The surface covered by this nanobody lay on a DUF6873 domain-containing protein from Oscillospiraceae. It spanned strands, loops and parts of helices, mixing aliphatic and tyrosine side chains with amides and charged groups.

Target sequence: MKRILETPLLPQGKATVAVSSEAVDTIKALKRTGYDVFEIEPNSKLSSPVASHPDCNLLQLDKKTFVCDEDVTPSLISCIEKSNIVNKLTIGKETINDEQVKVYSEKISSPYPGEAAINVKKLDNCIVCNTKYISSSVQAYAAANDLNLYHCNQGYVGCSSVLVNQVAAITDDDSVYETFRRIGLDCLKLSKGQIKLSGYSYGFIGGCCGFIDRNLIAFNGKLSTHGDADKIKSFLSKYNVNYIELSDEPLTDIGGLVPILEEL

Starting nanobody: QVQLVESGGALVQPGGSLRLSCAASGFTVSKRWIRWYRQAPGKEREWVAGMYPKEGLTSYEDSVKGRFTISRDDARNTVYLQMNSLKPEDTAVYYCNVWLKGEYWGQGTQVTVSS

This is the structural model for those sequences.
Amino acid sequence: MKRILETPLLPQGKATVAVSSEAVDTIKALKRTGYDVFEIEPNSKLSSPVASHPDCNLLQLDKKTFVCDEDVTPSLISCIEKSNIVNKLTIGKETINDEQVKVYSEKISSPYPGEAAINVKKLDNCIVCNTKYISSSVQAYAAANDLNLYHCNQGYVGCSSVLVNQVAAITDDDSVYETFRRIGLDCLKLSKGQIKLSGYSYGFIGGCCGFIDRNLIAFNGKLSTHGDADKIKSFLSKYNVNYIELSDEPLTDIGGLVPILEEL
Amino acid sequence: QVQLVESGGALVQPGGSLRLSCAASGFTVSKRWIRWYRQAPGKEREWVAGMYPKEGLTSYEDSVKGRFTISRDDARNTVYLQMNSLKPEDTAVYYCNVWLKGEYWGQGTQVTVSS
């Protein structure tokens, strides 16, 4: 039986993983490894290559709450309904009963910073983000739940970071690193320029990986292509996190591997 | 009303030890992310250690790892910072911190490491 993740980004069992529909080989590799995939179709308002990137289009805030682009909302709702997880689903602000899943539909569009409207890192007690760029749904959620918004200058916080657990993270961005350290996370800082992104000089570490199972992170490529590969492996081992590599190609940013459902 | 009161700051010789206390009222320490910060003269306040309520997770700034230990006493609603092998660089005012409907800080306790 599947459920929406209890803790965003950190599954406690075998995940259904949101992946860019354009990452065809990644999707095949995940399915061969035994994982179900939710494909993110291109958002008509976003430019290539981020149009289908999950980290720009989809955000889980808690076990009952998503924010996503309006182009993604219908397929997300269908995915949740087909998984036989919930008795009722609410779109927008309506509340019907205690079992409702809420999906807040946003209009997320290019150019930057509009692309970063939901590109945040949600921890249990806070959200790390560029507070000037986040959507009103994220702002309202934080206020209603008494969550701290920790500001950093980077707008792509979700893409540029990996949450290893609630007290540990990895990032290749200086501003995100400084913010994580200030708020009390053990944080590994990586060299920039080590991740491929189609049409750009480089992508971000969070865009080439994500958790797919309890204490198991998948990388979209081979870690040895990253100059800091040994540091990444040591840091994950420090927190008892295992990893798999989905191909022998260089690490490539596809907007992340974003778990949304889990099977215990 | 939310209140944090630090105590235990003192003058100590290099290599010595101190235990700081943060007595909390108005909330339950075991249910919140409690953090220790410090501020040396002329410097910005920096994070030192934190205790996350779920699963007993703790984290430490690199310069204090292995020397400092954060802990709590739920019956007394108090968080501690055990500081061992103290160095002159550890001289600072130490603050505890919690987030509820805003960040709350104690008034701080002075730690001075000098021969």

All structures and binding effects described here were inferred by computation, not observed. Numbering is sequential along each chain and follows no antibody scheme. Residues belong to the nanobody unless labelled as the target's.

## Mutant 1: S59N

S59N, in CDR2, ranked lower than the starting design, which remained the current lead. Neither could be placed reliably on the target, so no contact explained the cost of exchanging a hydroxyl for an amide.

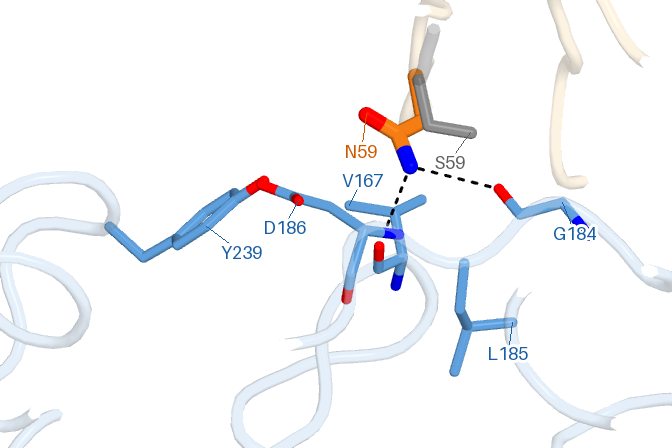
S59N near target V167, G184 and D186, with the old side chain gray, the new one orange and target residues blue. Only one of the repeated predictions is pictured each time, with dashes for its possible hydrogen bonds; a bond that most other predictions lack is treated as absent in the text.

## Mutant 2: Y52Q, W99N, L100K

Predicted affinity was lower with Y52Q in CDR2 and W99N and L100K in CDR3. Polar side chains replaced aromatic and aliphatic ones, and the binding mode stayed uncertain.

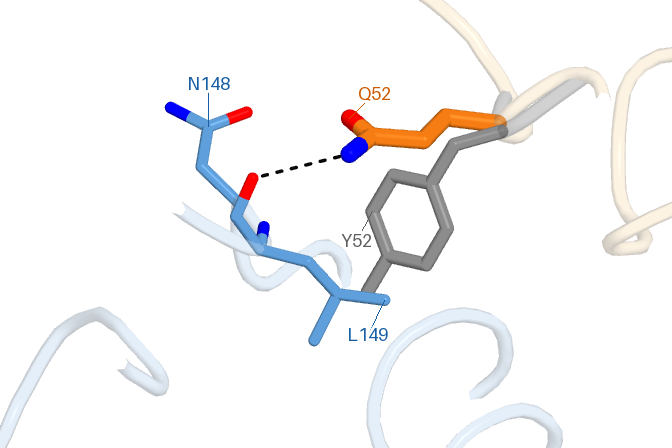
Y52Q near target N148 and L149, with the old binder superposed on the new pose.

## Mutant 3: W33V, K54R, K101I

W33V, K54R and K101I, one change per CDR, were predicted to diminish binding. They removed an indole and a positive charge without yielding a dependable pose, leaving the cause unresolved.

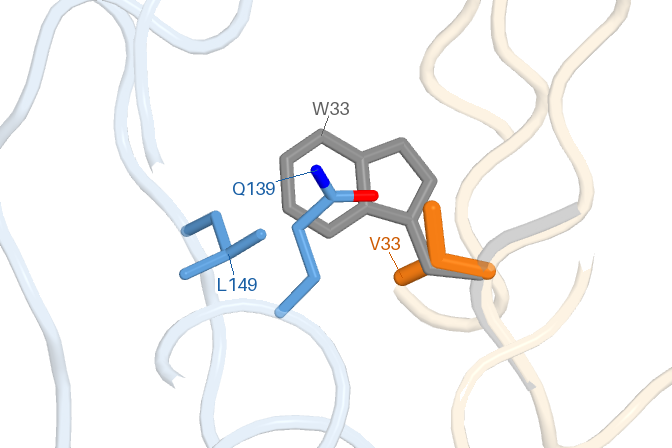
W33V near target Q139 and L149, with the old binder superposed on the new pose.

## Mutant 4: K31T, R32K, E103D

With K31T and R32K in CDR1 and E103D in CDR3, computed binding went down. Only K31T altered charge, and there were again no trustworthy contacts to interpret.

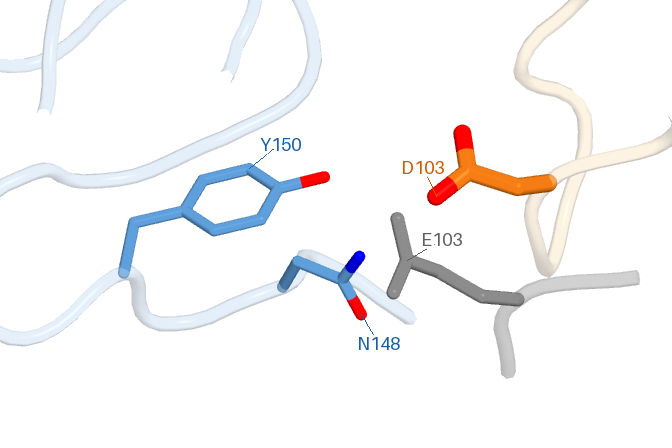
E103D beside target N148 and Y150.

## Mutant 5: W99L

The CDR3 change W99L ranked far higher and became the current lead. The nanobody now adopted a well-defined pose, with L99 resting against target N125, in a loop, and target N148, in a strand. Leucine plausibly fitted between these amides where the broad indole could not. The smaller asparagine had not helped in mutant 2, perhaps because it was polar, although other changes accompanied it.

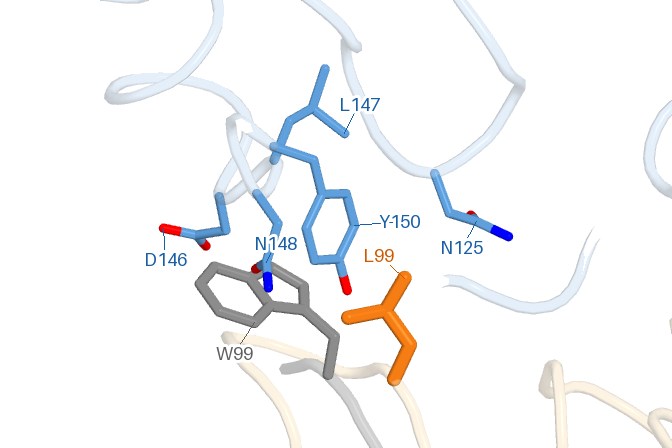
W99L among target N125, D146, N148 and Y150.

## Mutant 6: R35T, L57V, T58I

Combining R35T in CDR1 with L57V and T58I in CDR2 made predicted affinity much lower. In the current lead, R35 hydrogen-bonded to the backbone of target I183, L57 lay against target N165 and V167, and T58 grazed target V167. The mutant's placement was unreliable, possibly because the shorter side chains at 35 and 57 could not reach their partners.

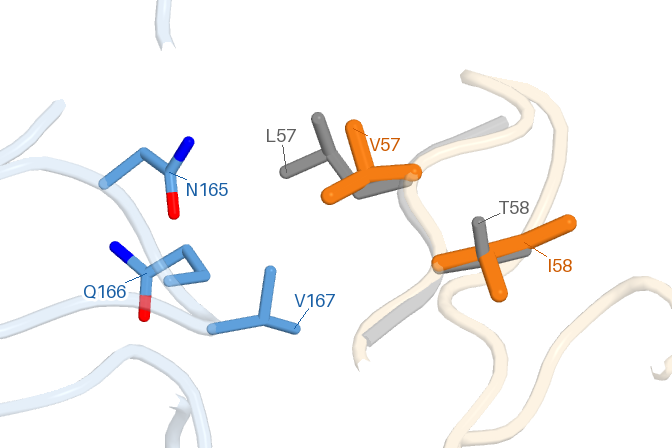
L57V and T58I, overlaid on the earlier pose, near target N165, Q166 and V167.

## Mutant 7: S59Y

S59Y, in CDR2, was predicted to diminish binding greatly. Serine had contacted target V167 and hydrogen-bonded to the backbone of target G184, whereas tyrosine left the pose uncertain. The loop, as it then stood, may have accommodated the ring poorly.

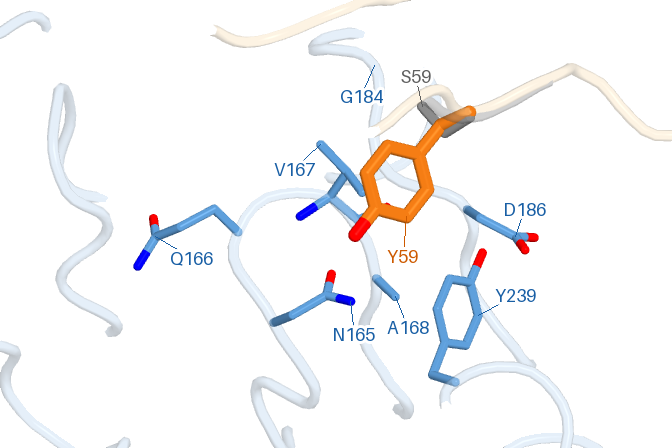
S59Y, overlaid on the earlier pose, near target V167, G184, D186 and Y239.

## Mutant 8: T58K, L99W, E103D

The mutant carrying T58K in CDR2 and L99W and E103D in CDR3 ranked far lower. T58 had been marginal to the interface, but L99 had nestled against target N125 and N148, and E103 had contacted and hydrogen-bonded to target Y150. The pose became uncertain again, consistent with tryptophan fitting badly at 99, though aspartate's shorter reach or the new lysine could have contributed.

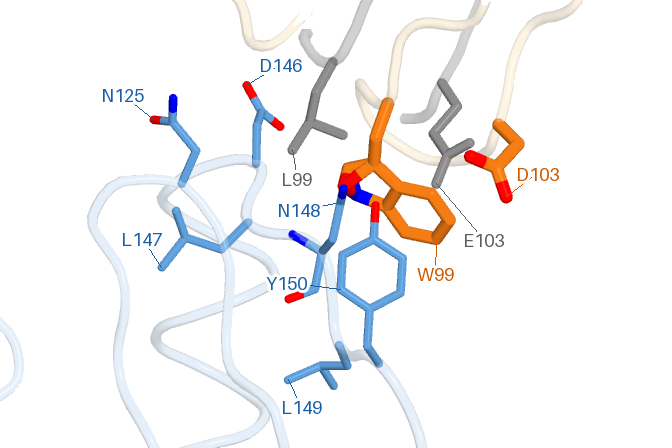
L99W and E103D near target N125, N148 and Y150.

## Mutant 9: L57I

Computed binding went down sharply with L57I in CDR2. Isoleucine kept leucine's contact with target V167 but lost target N165, while framework W47 gained packing against target R181. Branching nearer the backbone may have withdrawn a contact that this version of the loop needed.

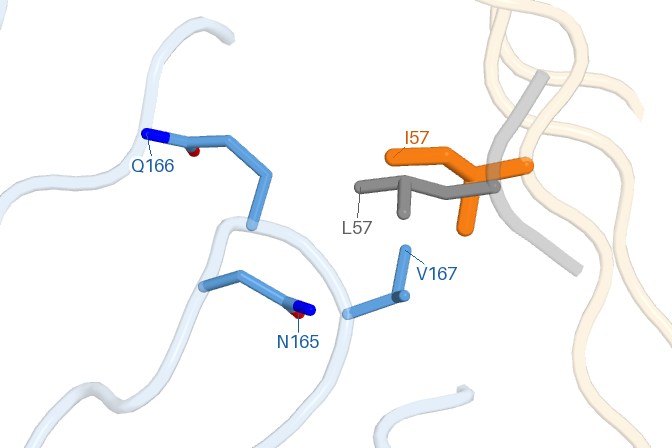
L57I beside target N165, Q166 and V167.

## Mutant 10: E55I

E55I, also in CDR2, gave much lower predicted affinity. Replacing the acid with a hydrophobic side chain left no dependable pose. Because E55 had made no persistent contact with the target, the contacts did not explain this.

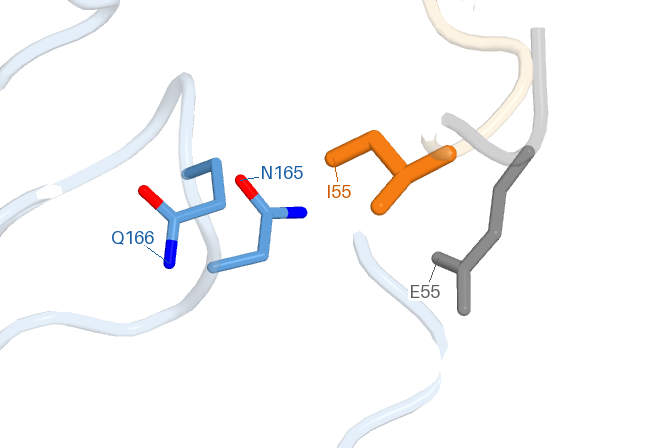
E55I beside target N165 and Q166.

## Mutant 11: R35I

On its own, the CDR1 change R35I ranked far lower. Isoleucine's side chain could not reproduce arginine's hydrogen bond to the backbone of target I183, and the binding mode became uncertain. Together with mutant 6, this suggested a need for a long hydrogen-bond donor here.

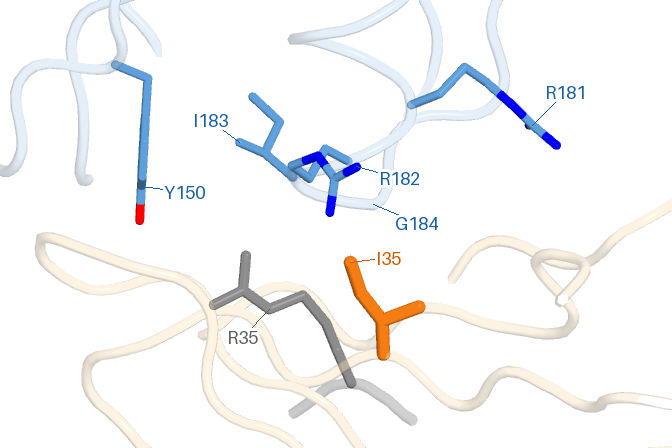
R35I near target R182, I183 and G184.

## Mutant 12: L57M

L57M, in CDR2, was predicted to diminish binding. Like isoleucine, methionine retained target V167 but lost target N165. Its flexible, unbranched chain may have been easier to accommodate, since the penalty was smaller.

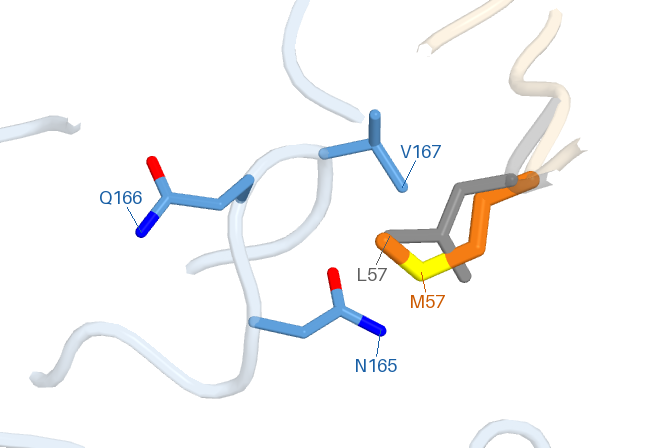
L57M beside target N165, Q166 and V167.

## Mutant 13: L100V

Predicted affinity was lower after L100V in CDR3. Leucine had brushed target D146 and N148, and the shorter valine reached only the former. Elsewhere, W47 gained contact with target R181, while framework K65 lost its salt bridge to target D186, suggesting a shift across the interface.

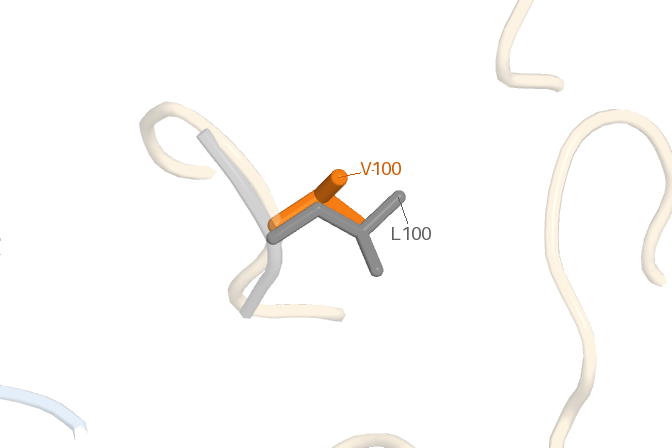
L100V, with no target residue near enough to be drawn.

## Mutant 14: Y52F, L57Y, L100K

With Y52F and L57Y in CDR2 and L100K in CDR3, computed binding went down steeply. Y52 had lain against target D124, Q166 and V167 and hydrogen-bonded to that aspartate. Removing its hydroxyl may have caused the resulting uncertainty in the pose, but so might a bulky ring at 57, beside target N165 and V167, or a charge replacing the lightly engaged L100.

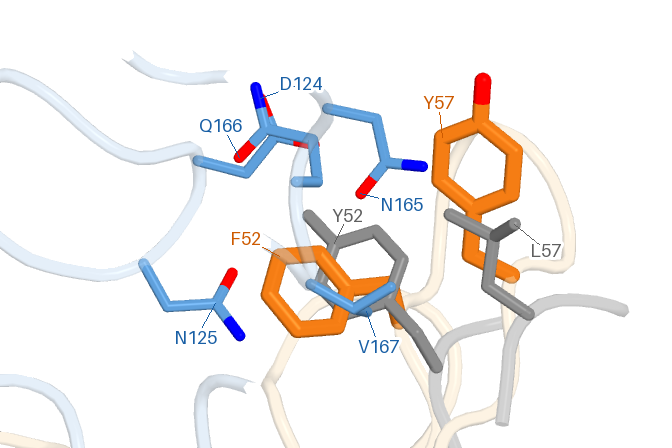
Y52F and L57Y near target D124, N165, Q166 and V167.

## Mutant 15: E55I, G56N, S59Y

Together, the CDR2 changes E55I, G56N and S59Y were predicted to boost binding, and they joined W99L in the current lead. Unlike glutamate, I55 packed against target N165 and Q166. Y59 preserved serine's contact with target V167 and hydrogen bond to the target G184 backbone, and extended onto target L185 and D186. N56, like glycine, made no lasting contact.

Elsewhere, L57 largely withdrew from target N165 and V167, and W33 traded target I183 for target V167. Y37 gained a hydrogen bond to the target G184 backbone, and W47 met target R181.

E55I and S59Y had each ranked far lower alone, so their effects depended on context. The loop may have rearranged, with I55 taking over part of L57's role, but no single change could be credited.

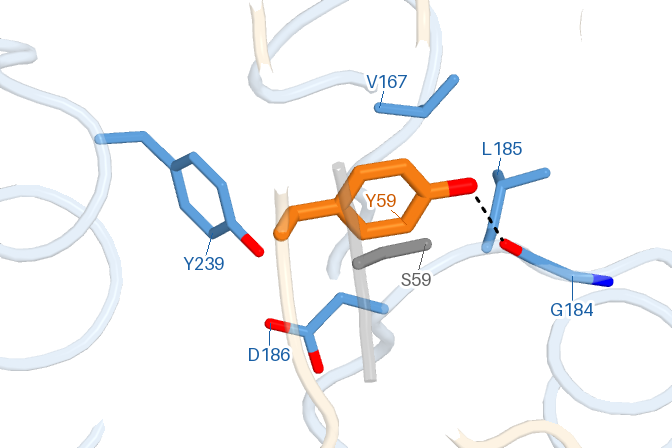
S59Y among target V167, G184, L185, D186 and Y239.

## Mutant 16: K31E, L57I, T58E

Adding K31E in CDR1 and L57I and T58E in CDR2 gave higher predicted affinity, and all were kept. Where L57 had only skimmed target N165, V167 and Y239, I57 settled against the latter two, both suited to a hydrophobic partner. Isoleucine may have been acceptable here, unlike in mutant 9, because I55 now covered target N165.

Positions 31 and 58 had no stable target contact before or after. In CDR3, K101 gained a salt bridge to target D146, and the backbone hydrogen bond to target N148 passed from K101 to L100. The changes' individual contributions were not separated.

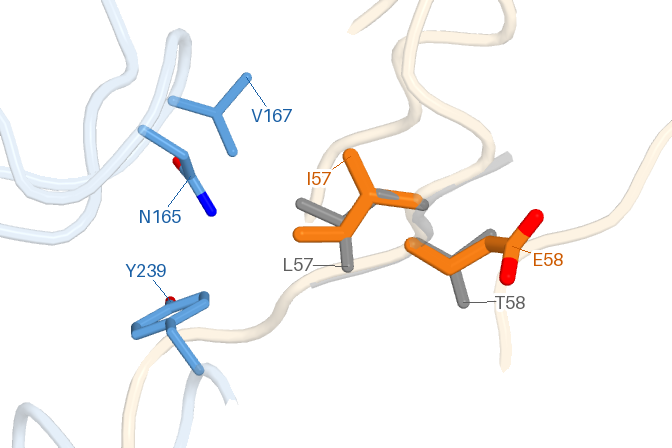
L57I and T58E near target N165, V167 and Y239.

## The resulting design

Mutant 16 was the best overall and ranked far higher than the start, with a confidently predicted interface. It carried K31E, E55I, G56N, L57I, T58E, S59Y and W99L.

Final sequence: QVQLVESGGALVQPGGSLRLSCAASGFTVSERWIRWYRQAPGKEREWVAGMYPKINIEYYEDSVKGRFTISRDDARNTVYLQMNSLKPEDTAVYYCNVLLKGEYWGQGTQVTVSS

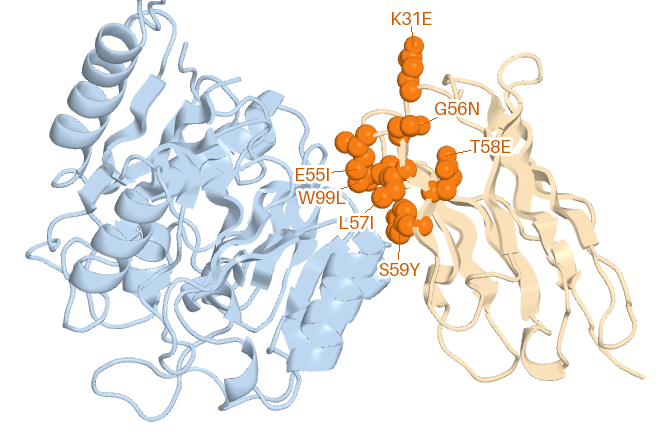
The whole complex, with the target pale blue, the nanobody pale orange and side chains differing from the start as orange spheres.

## What the predictions favored

The clearest preference was for leucine over tryptophan at 99, against target N125. Around it, CDR3 offered backbone hydrogen bonds to target N148, a positive K101 to target D146 and a hydrogen-bonding E103 to target Y150. The predictions also favored a long donor, arginine, at 35 for the target I183 backbone.

Target V167 was the hub of the modelled packing, surrounded by aromatic W33, Y52 and Y59 and aliphatic I57, with I55 covering target N165 and Q166. Y52 and K54 supplied a hydrogen bond and a salt bridge to target D124. Framework contacts, never varied directly, included Y37 and W47 along target residues 181–186, and acidic E61 and D62 opposite target R181 and K238, respectively.

The predictions argued against bulk at 99, short side chains at 35, valine at 100 and leaving target N165 uncovered. They favored treating CDR2 as a unit, since I55, I57 and Y59 each lowered predicted affinity sharply when introduced alone, yet all belonged to the highest-ranked design.